Mutations at the helix 1 and helix 3 face of a minibinder for hydrogenase maturation protease

The target is a hydrogenase maturation protease from Saprospiraceae bacterium, and the sequence used may be only one domain of it. The binder is a 94-residue helical minibinder. None of this has been near a lab bench: the structures are predicted, and each effect is called from a structure prediction model's own score for the interface.

Target sequence: MPTTSLTHDLNHNHTLLVGIGNNGRGDDGLGWSLIDKLEKSGLYRGDTIFRYQLQVEDAEVISHYKTVIFVDACRTLLEDGFDVQICKPALSFAFSTHEIPPESILHLCQDLYRKSPQALLLLIEGKDWSLNMGLSKEGSANFDKAWNYLNTEFL
Starting binder sequence: DYVKYLLEQKLNFASERLDRVSDMDDNDEEREEVNRLQRARDELSRGVDEFVRSDDDDDEDERRRRAIRLFRELREFSDYLEEVRERIIRRRRR

Here is the predicted structure of the unmutated complex.
């Protein structure tokens, strides 16, 4: 079961799903694929955007929403193959400013736009990150676990 | 503070990329384009430096607008720099 609930009350027309990743890099496409399936279900009520990487300008985009759910693949082991976590504003002094994490985008949203959307991270464990179209067998299994949860609890 | 940090880091990153492109110029046209990029980078550097030095008791809304504008200008500079880089690379393949 995920760390934090992602339930039906967050499926509303002021929710934004932000898919992060690259579907040309194996399991790095998990976030985009999940959002695509949510859209195709016809039961998701909010908006969606797709990003390779978050940028400072995304702080303005998310400032228009009450709820923001960042959906991304991760390299770390997750007990159920996916997890949902609260996203809190945080400072990241990354080695590269190309990759701004969701926590820092949320912090910038507060600093630059005076907005504090409720934010969550939906993480799906990936196994294959090679230059390859499509998901690994293990990534697909984890995707299905995340989907089954969302279909039951969120949609 | 975090905004100042990010502005400085993005400027530094853009400057490093410009230095690499500056080593690639091979003719007068490319050199002139690199010179324009260097002047634009210097202008951005002055803008960021002015923001970092500004008194925090300035109008908070104006300060936020200045930061937003600087991030936009840095993005535009980075996009233009990449366009120049790609043109130089394409010419070398010919």
């Amino acid at each position: 079961m995920p760390t934090t609930s992602l339930t039906h009350d967050l499926n509303h027309n002021h929710t934004l799903l932000v898919g992060i990743g690259n579907n040309g890099r194996g399991d790095d496409g998990l976030g985009w694929s999940l959002i695509d399936k949510l859209e195709k279900s016809g039961l998701y009520r909010g908006d969606t955007i797709f990003r390779y990487q978050l940028q400072v300008e995304d702080a303005e985009v998310i400032s228009h929403y009450k709820t923001v759910i960042f959906v991304d693949a991760c390299r770390t082991l997750l007990e159920d193959g996916f997890d949902v976590q609260i996203c809190k504003p945080a400072l990241s002094f990354a080695f590269s400013t190309h990759e701004i994490p969701p926590e820092s985008i949320l912090h910038l949203c507060q600093d630059l736009y005076r907005k504090s959307p409720q934010a969550l991270l939906l993480l799906i464990e990936g196994k294959d990150w090679s230059l390859n179209m499509g998901l690994s067998k293990e990534g697909s299994a984890n995707f299905d676990k995340a989907w089954n949860y969302l279909n039951t609890e969120f949609l | 503070d975090y905004v100042k940090y990010l502005l400085e880091q993005k400027l530094n990153f853009a400057s490093e990329r410009l230095d690499r492109v500056s080593d690639m110029d091979d003719n007068d046209e490319e050199r002139e384009e690199v010179n324009r990029l260097q002047r634009a980078r210097d202008e951005l550097s002055r803008g960021v430096d002015e923001f970092v030095r500004s008194d925090d008791d300035d109008d908070e809304d104006e300060r936020r607008r200045r930061a937003i504008r600087l991030f936009r200008e840095l993005r535009e500079f980075s996009d233009y720099l990449e366009e120049v880089r790609e043109r130089i690379i394409r010419r070398r393949r010919r």

The starting design sits on the target with helices 1 and 3, while helix 2 contributes no listed contact. On helix 1, Y2 packs against the target's L91, S92, F93, S104 and H107 and hydrogen-bonds to S104 and the S92 backbone. Next to it, Y5 packs on target F93, L6 on L108 and F13 on H98. On helix 3, E60 forms a salt bridge with target R114. R64 lies over L112 and R114, with its positive charge close to that of R114. I68 covers L112 and Y113, F71 covers V56 and L112, and R75 pairs with target E57 and hydrogen-bonds to Q55. Each candidate below changes the running best at that point.

According to the structural model, E60Q, R64Y, I68L and F71L together sharply decrease binding to the target. All four sit on helix 3, where the original side chains meet target V56, L112, Y113 and R114. The candidate has no reliably placed interface, so its new contacts can't be read. One plausible factor is that Q60 has no charge to pair with R114. The running best stays the starting design.

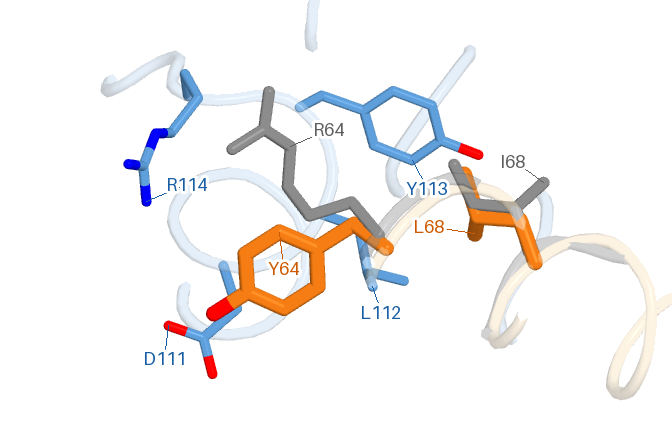
R64Y and I68L near target L112, Y113 and R114, with the variant laid onto the earlier design's pose; the old side chains are gray, the new ones orange and the target's residues blue. Throughout, dashed lines are the polar contacts of just the one model drawn; the text goes by what most predictions agree on, which may be fewer bonds.

Assuming the binder acquires Y2N, Y5F, F13Y and F71L, the complex with the target is predicted to be much less stable. Y2 had the broadest set of contacts in the starting design, and the model no longer settles on a position for the binder. Asparagine is smaller than tyrosine and has no ring, which probably costs packing around target F93 and H107. The four changes can't be separated, and none is kept.

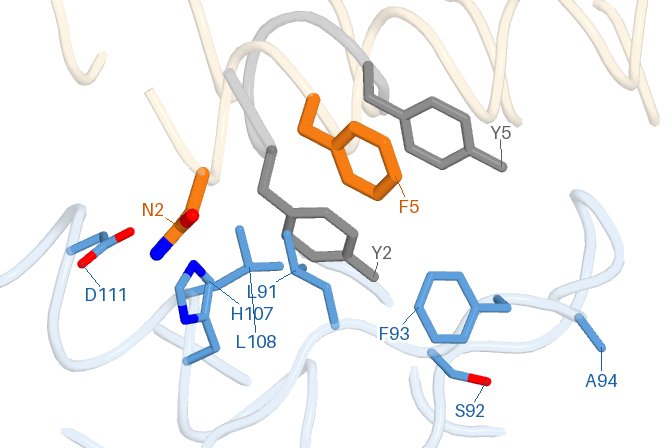
Y2N and Y5F near target L91, F93, H107 and L108.

The likely effect of L6V, K10E and F71S is that binding gets weaker. V6 still packs on target L108, and E10, like K10 before it, only grazes V56 and I100. S71 keeps V56 but loses L112. The binder also shifts, and Y2 gives up S92 and F93. Serine is small and polar, so it is probably a poor filler between V56 and L112. The starting design remains the running best.

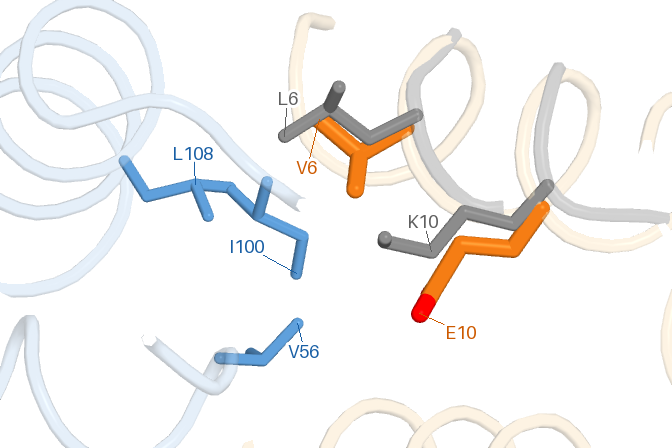
K10E and L6V near target V56, I100 and L108, with the old binder laid onto the new pose.

According to the structural model, K10R, E60R, R64Y and R75T cause a large decrease in binding to the target. E60 and R75 had each formed a salt bridge, with target R114 and E57 respectively. No dependable pose comes back for the candidate. E60R would put a positive charge where a negative one had faced R114, a likely source of repulsion. The mutations are dropped.

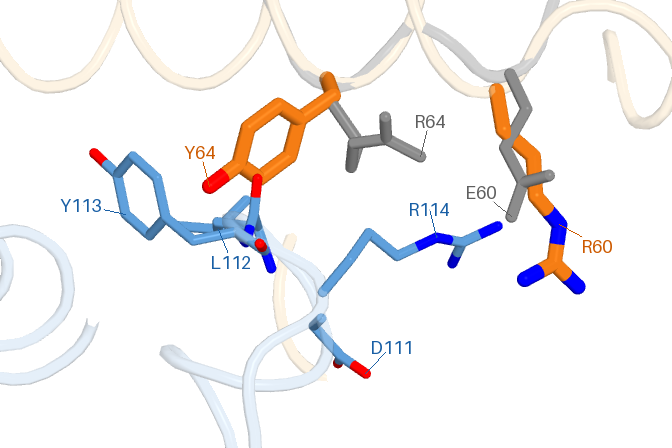
R64Y and E60R near target D111, L112, Y113 and R114, with the variant laid onto the earlier design's pose.

Assuming the binder acquires Y2N, L6I, Q9K and R64E, the complex is expected to be far less stable. Y2 and L6 had packed along helix 1, Q9 had only brushed target T97, and R64 had covered L112 and R114. The model can't place this candidate with confidence. By charge alone, a glutamate near R114 might look attractive, so the known contacts don't explain the loss. The starting design is still the one to beat.

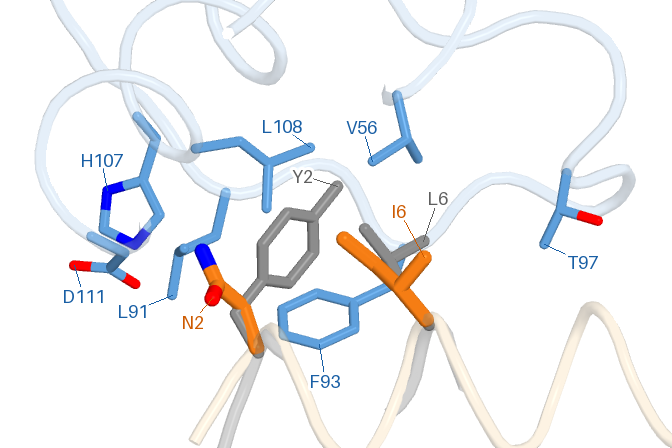
Y2N and L6I near target F93, H107, L108 and D111, with the variant laid onto the earlier design's pose.

The likely effect of Y5W, K10Y, E60I and F71G is that binding gets much weaker. Again the prediction gives no trustworthy interface. Glycine has no side chain with which to replace F71 against target V56 and L112, and isoleucine can't form E60's salt bridge with R114. Either could contribute, but the candidate doesn't isolate them. Nothing carries forward.

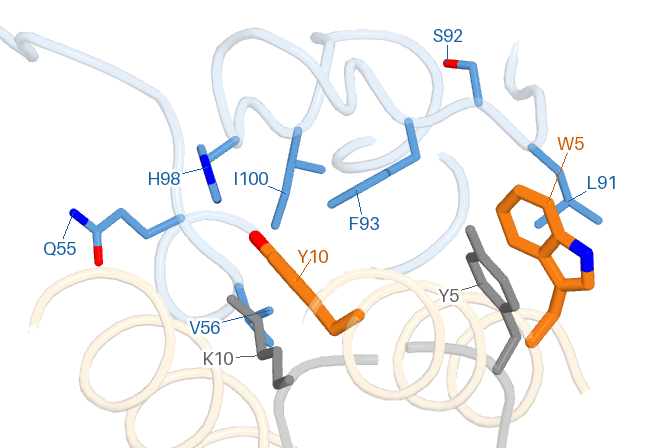
K10Y and Y5W near target Q55, V56, F93 and I100.

According to the structural model, Q9T, F13H and R75Q decrease binding to the target. T9 gains packing on target F93, but H13 loses F13's hold on H98, and Q75 loses both the salt bridge with E57 and the contacts with Q55. The binder shifts as well. Histidine is smaller and more polar than phenylalanine, which may be why position 13 lets go. The starting design stays in place.

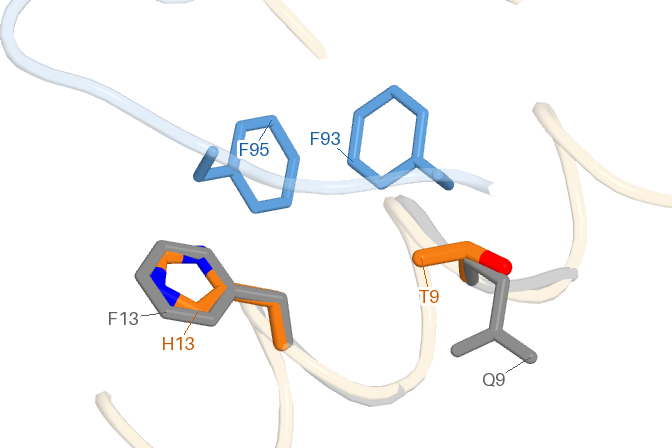
F13H and Q9T near target F93 and F95, with the old binder laid onto the new pose.

Assuming the binder acquires Y5L, K10L, F13H and F71W, the complex is predicted to be much less stable. Y5 had packed on target F93, F13 on H98 and F71 on V56 and L112. The new arrangement is too uncertain to compare. Tryptophan is bulkier than phenylalanine and may not fit the same space, though that is only a guess with three other changes present. All four are discarded.

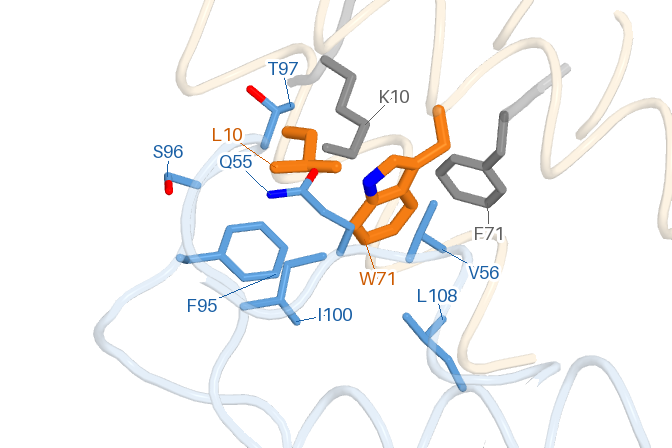
F71W and K10L near target V56, F95, I100 and L108.

The likely effect of V3A, E33A, R63Y and R75E is that binding gets stronger. Y63 now packs on target L112, where R63 had no steady contact. A3 makes a backbone hydrogen bond to D111, and the side chain of K10 reaches the backbone of H98. E75 gives up the salt bridge with target E57, and position 33 touches nothing before or after. The pose shifts, so credit stays shared, but an aromatic ring over L112 is a sensible gain. This candidate becomes the running best.

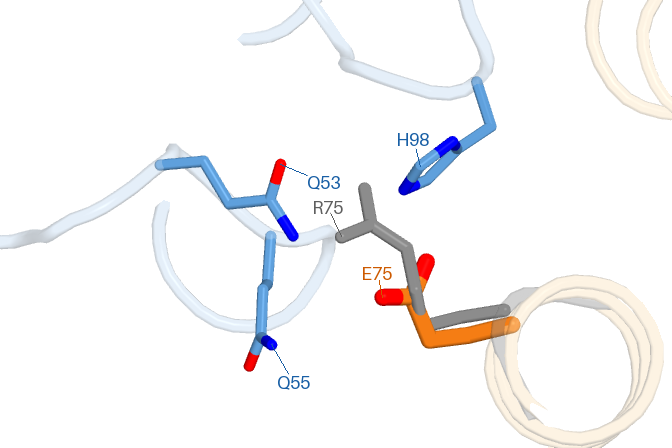
R75E near target Q53, Q55 and H98, with the old binder laid onto the new pose.

According to the structural model, K10I, F13V, R64Y and E75F greatly decrease binding to the target. In the running best, K10 and R64 hydrogen-bond to the target backbone at H98 and L112, while F13 packs across F95, S96, T97 and H98. The model has no firm pose for the candidate. Isoleucine can't make K10's side-chain hydrogen bond, which may be part of the loss. The previous candidate keeps its place.

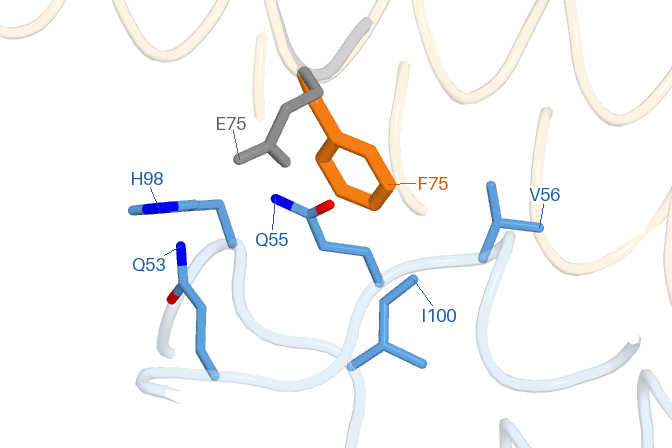
E75F near target Q55, V56, H98 and I100, with the variant laid onto the earlier design's pose.

Assuming the binder acquires D1G, Y2F and R85E, the complex with the target is predicted to be more stable. F2 loses Y2's hydrogen bond to S104 but gains packing on F93, and its backbone keeps the bond to D111. Y63 now hydrogen-bonds to D111 too. Position 85 has no steady contact either way. D1 had sat near target D111 with the same charge, so removing it probably eases repulsion. All three mutations go into the new running best.

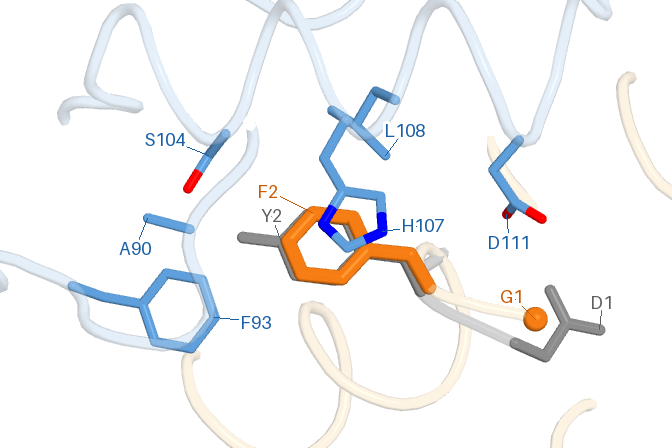
Y2F and D1G near target F93, S104, H107, L108 and D111.

The likely effect of F2R, K10Y and A67V is that binding gets weaker. R2 keeps H107 and picks up L91, but loses packing on target F93, S104, L108 and D111, along with the backbone bond to D111. Y10 still bonds to the H98 backbone, and V67 gains L112. A flexible, charged arginine is probably a poor stand-in for an aromatic ring here. The running best keeps F2, K10 and A67.

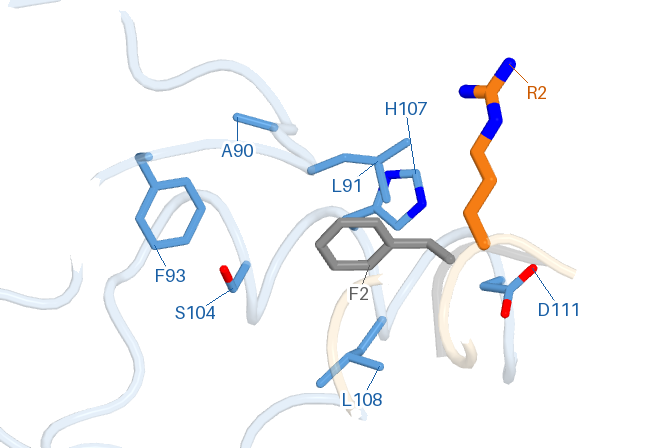
F2R near target F93, S104, H107, L108 and D111.

According to the structural model, L6F, K10R, D57E and F71L increase binding to the target. F6 packs on V56, F95, I100, S104 and L108, whereas L6 had F93, F95 and L108. R10 keeps the bond to the H98 backbone and adds packing on H98 and I100. L71 retains only V56, and the binder's E57 just grazes R114. The larger aromatic side chain at position 6 probably helps fill this greasy patch, though the set was tried as one. All four are carried forward.

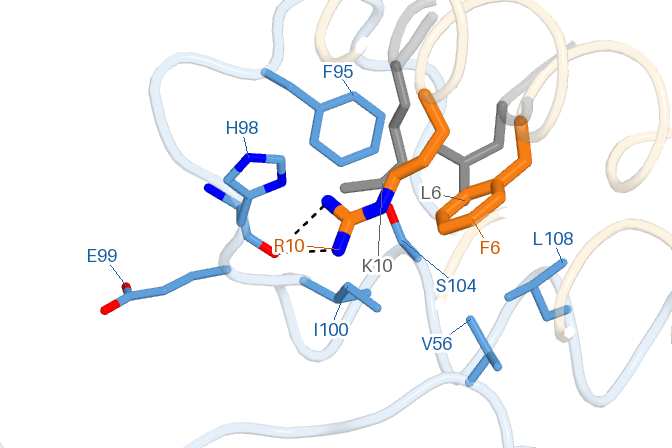
L6F and K10R near target V56, F95, H98, I100 and L108.

Assuming the binder acquires A3V, F13E, E57R and E60Q, the complex is expected to be much less stable. E13 keeps only F95 of the four target residues F13 had covered. Q60 still hydrogen-bonds to R114 but loses the salt bridge, and V3 actually gains packing. A charged glutamate is likely a poor substitute for phenylalanine on this surface. The running best is unchanged.

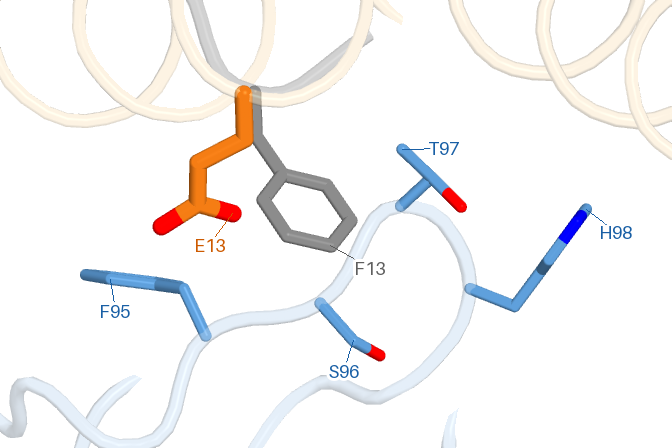
F13E near target F95, S96, T97 and H98.

The likely effect of F6L, F13M, R17H and E75Q is that binding gets weaker. L6 shrinks back to target L108 alone, M13 loses H98, and H17 loses R17's hydrogen bond to H98. Q75 only brushes H98. Leucine is smaller than phenylalanine and has no ring, which probably explains the narrower contact at position 6. None of the four is kept.

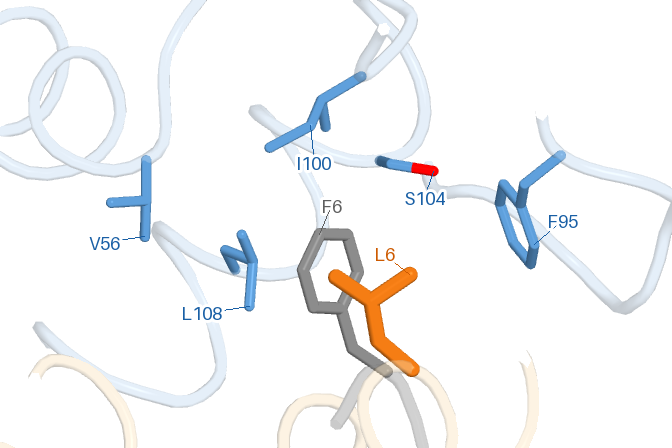
F6L near target V56, F95, I100, S104 and L108.

According to the structural model, F2Y, I68V, S78I and R92L increase binding to the target. Y2 keeps F2's packing and its backbone bond to D111, and adds a hydrogen bond to S104, which the hydroxyl missing from phenylalanine probably makes possible. V68 only grazes L112 and Y113, I78 loses a faint touch on H98, and position 92 has no steady contact. Elsewhere, E75 packs on V56 and E82 hydrogen-bonds to H98. All four mutations join the running best.

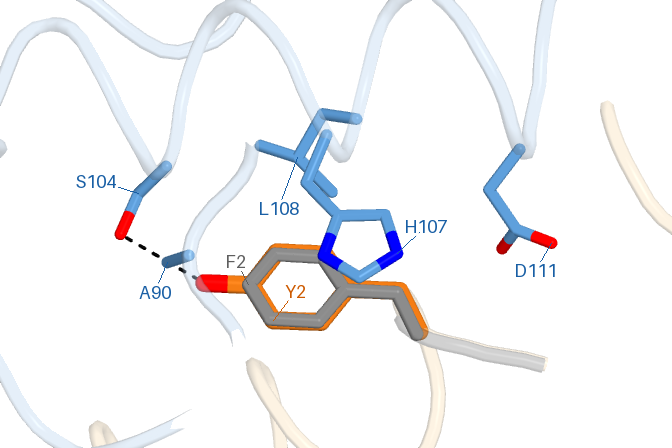
F2Y near target A90, S104, H107, L108 and D111.

That last candidate is the overall best, predicted to be far better than the starting design, with a confidently modelled interface.

Final binder sequence: GYAKYFLEQRLNFASERLDRVSDMDDNDEEREAVNRLQRARDELSRGVDEFVRSDDEDDEDEYRRRAVRLLRELEEFIDYLEEVEERIIRRLRR

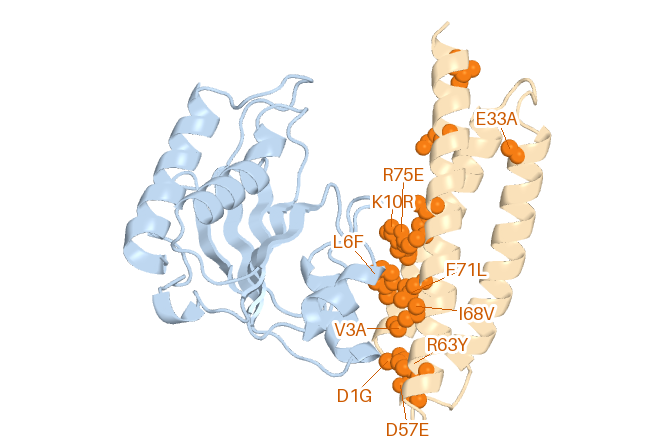
The whole final complex, with the target pale blue, the binder pale orange and the side chains that differ from the start shown as orange spheres.

What this target wants, as far as the predictions go, is an aromatic-rich helix 1 and a helix 3 that mixes packing with well-placed charge. At position 2 they favor tyrosine or phenylalanine near target S104, H107, L108 and D111; asparagine and arginine appear only in losing sets. Position 6 favors phenylalanine against V56, F95, I100 and L108. Position 13 favors keeping phenylalanine by T97 and H98, since every set that replaces it loses. Position 10 wants a side chain that can hydrogen-bond to the H98 backbone, but arginine sits in both a losing and a winning set, so context matters.

On helix 3, the predictions favor glutamate at 60 to pair with R114, arginine at 64 to reach the L112 backbone, and tyrosine at 63 for L112 and D111. Position 71 is less settled: leucine loses early and is accepted later, once its surroundings have changed. Position 75 is no simple charge story either, because glutamate is accepted despite losing the salt bridge with target E57. Things to avoid are a negative charge beside D111, a positive one at 60 facing R114, and small or charged replacements for the aromatics at 2 and 13. Most of these mutations came in groups, so treat each lesson as a lead, not a proven single effect.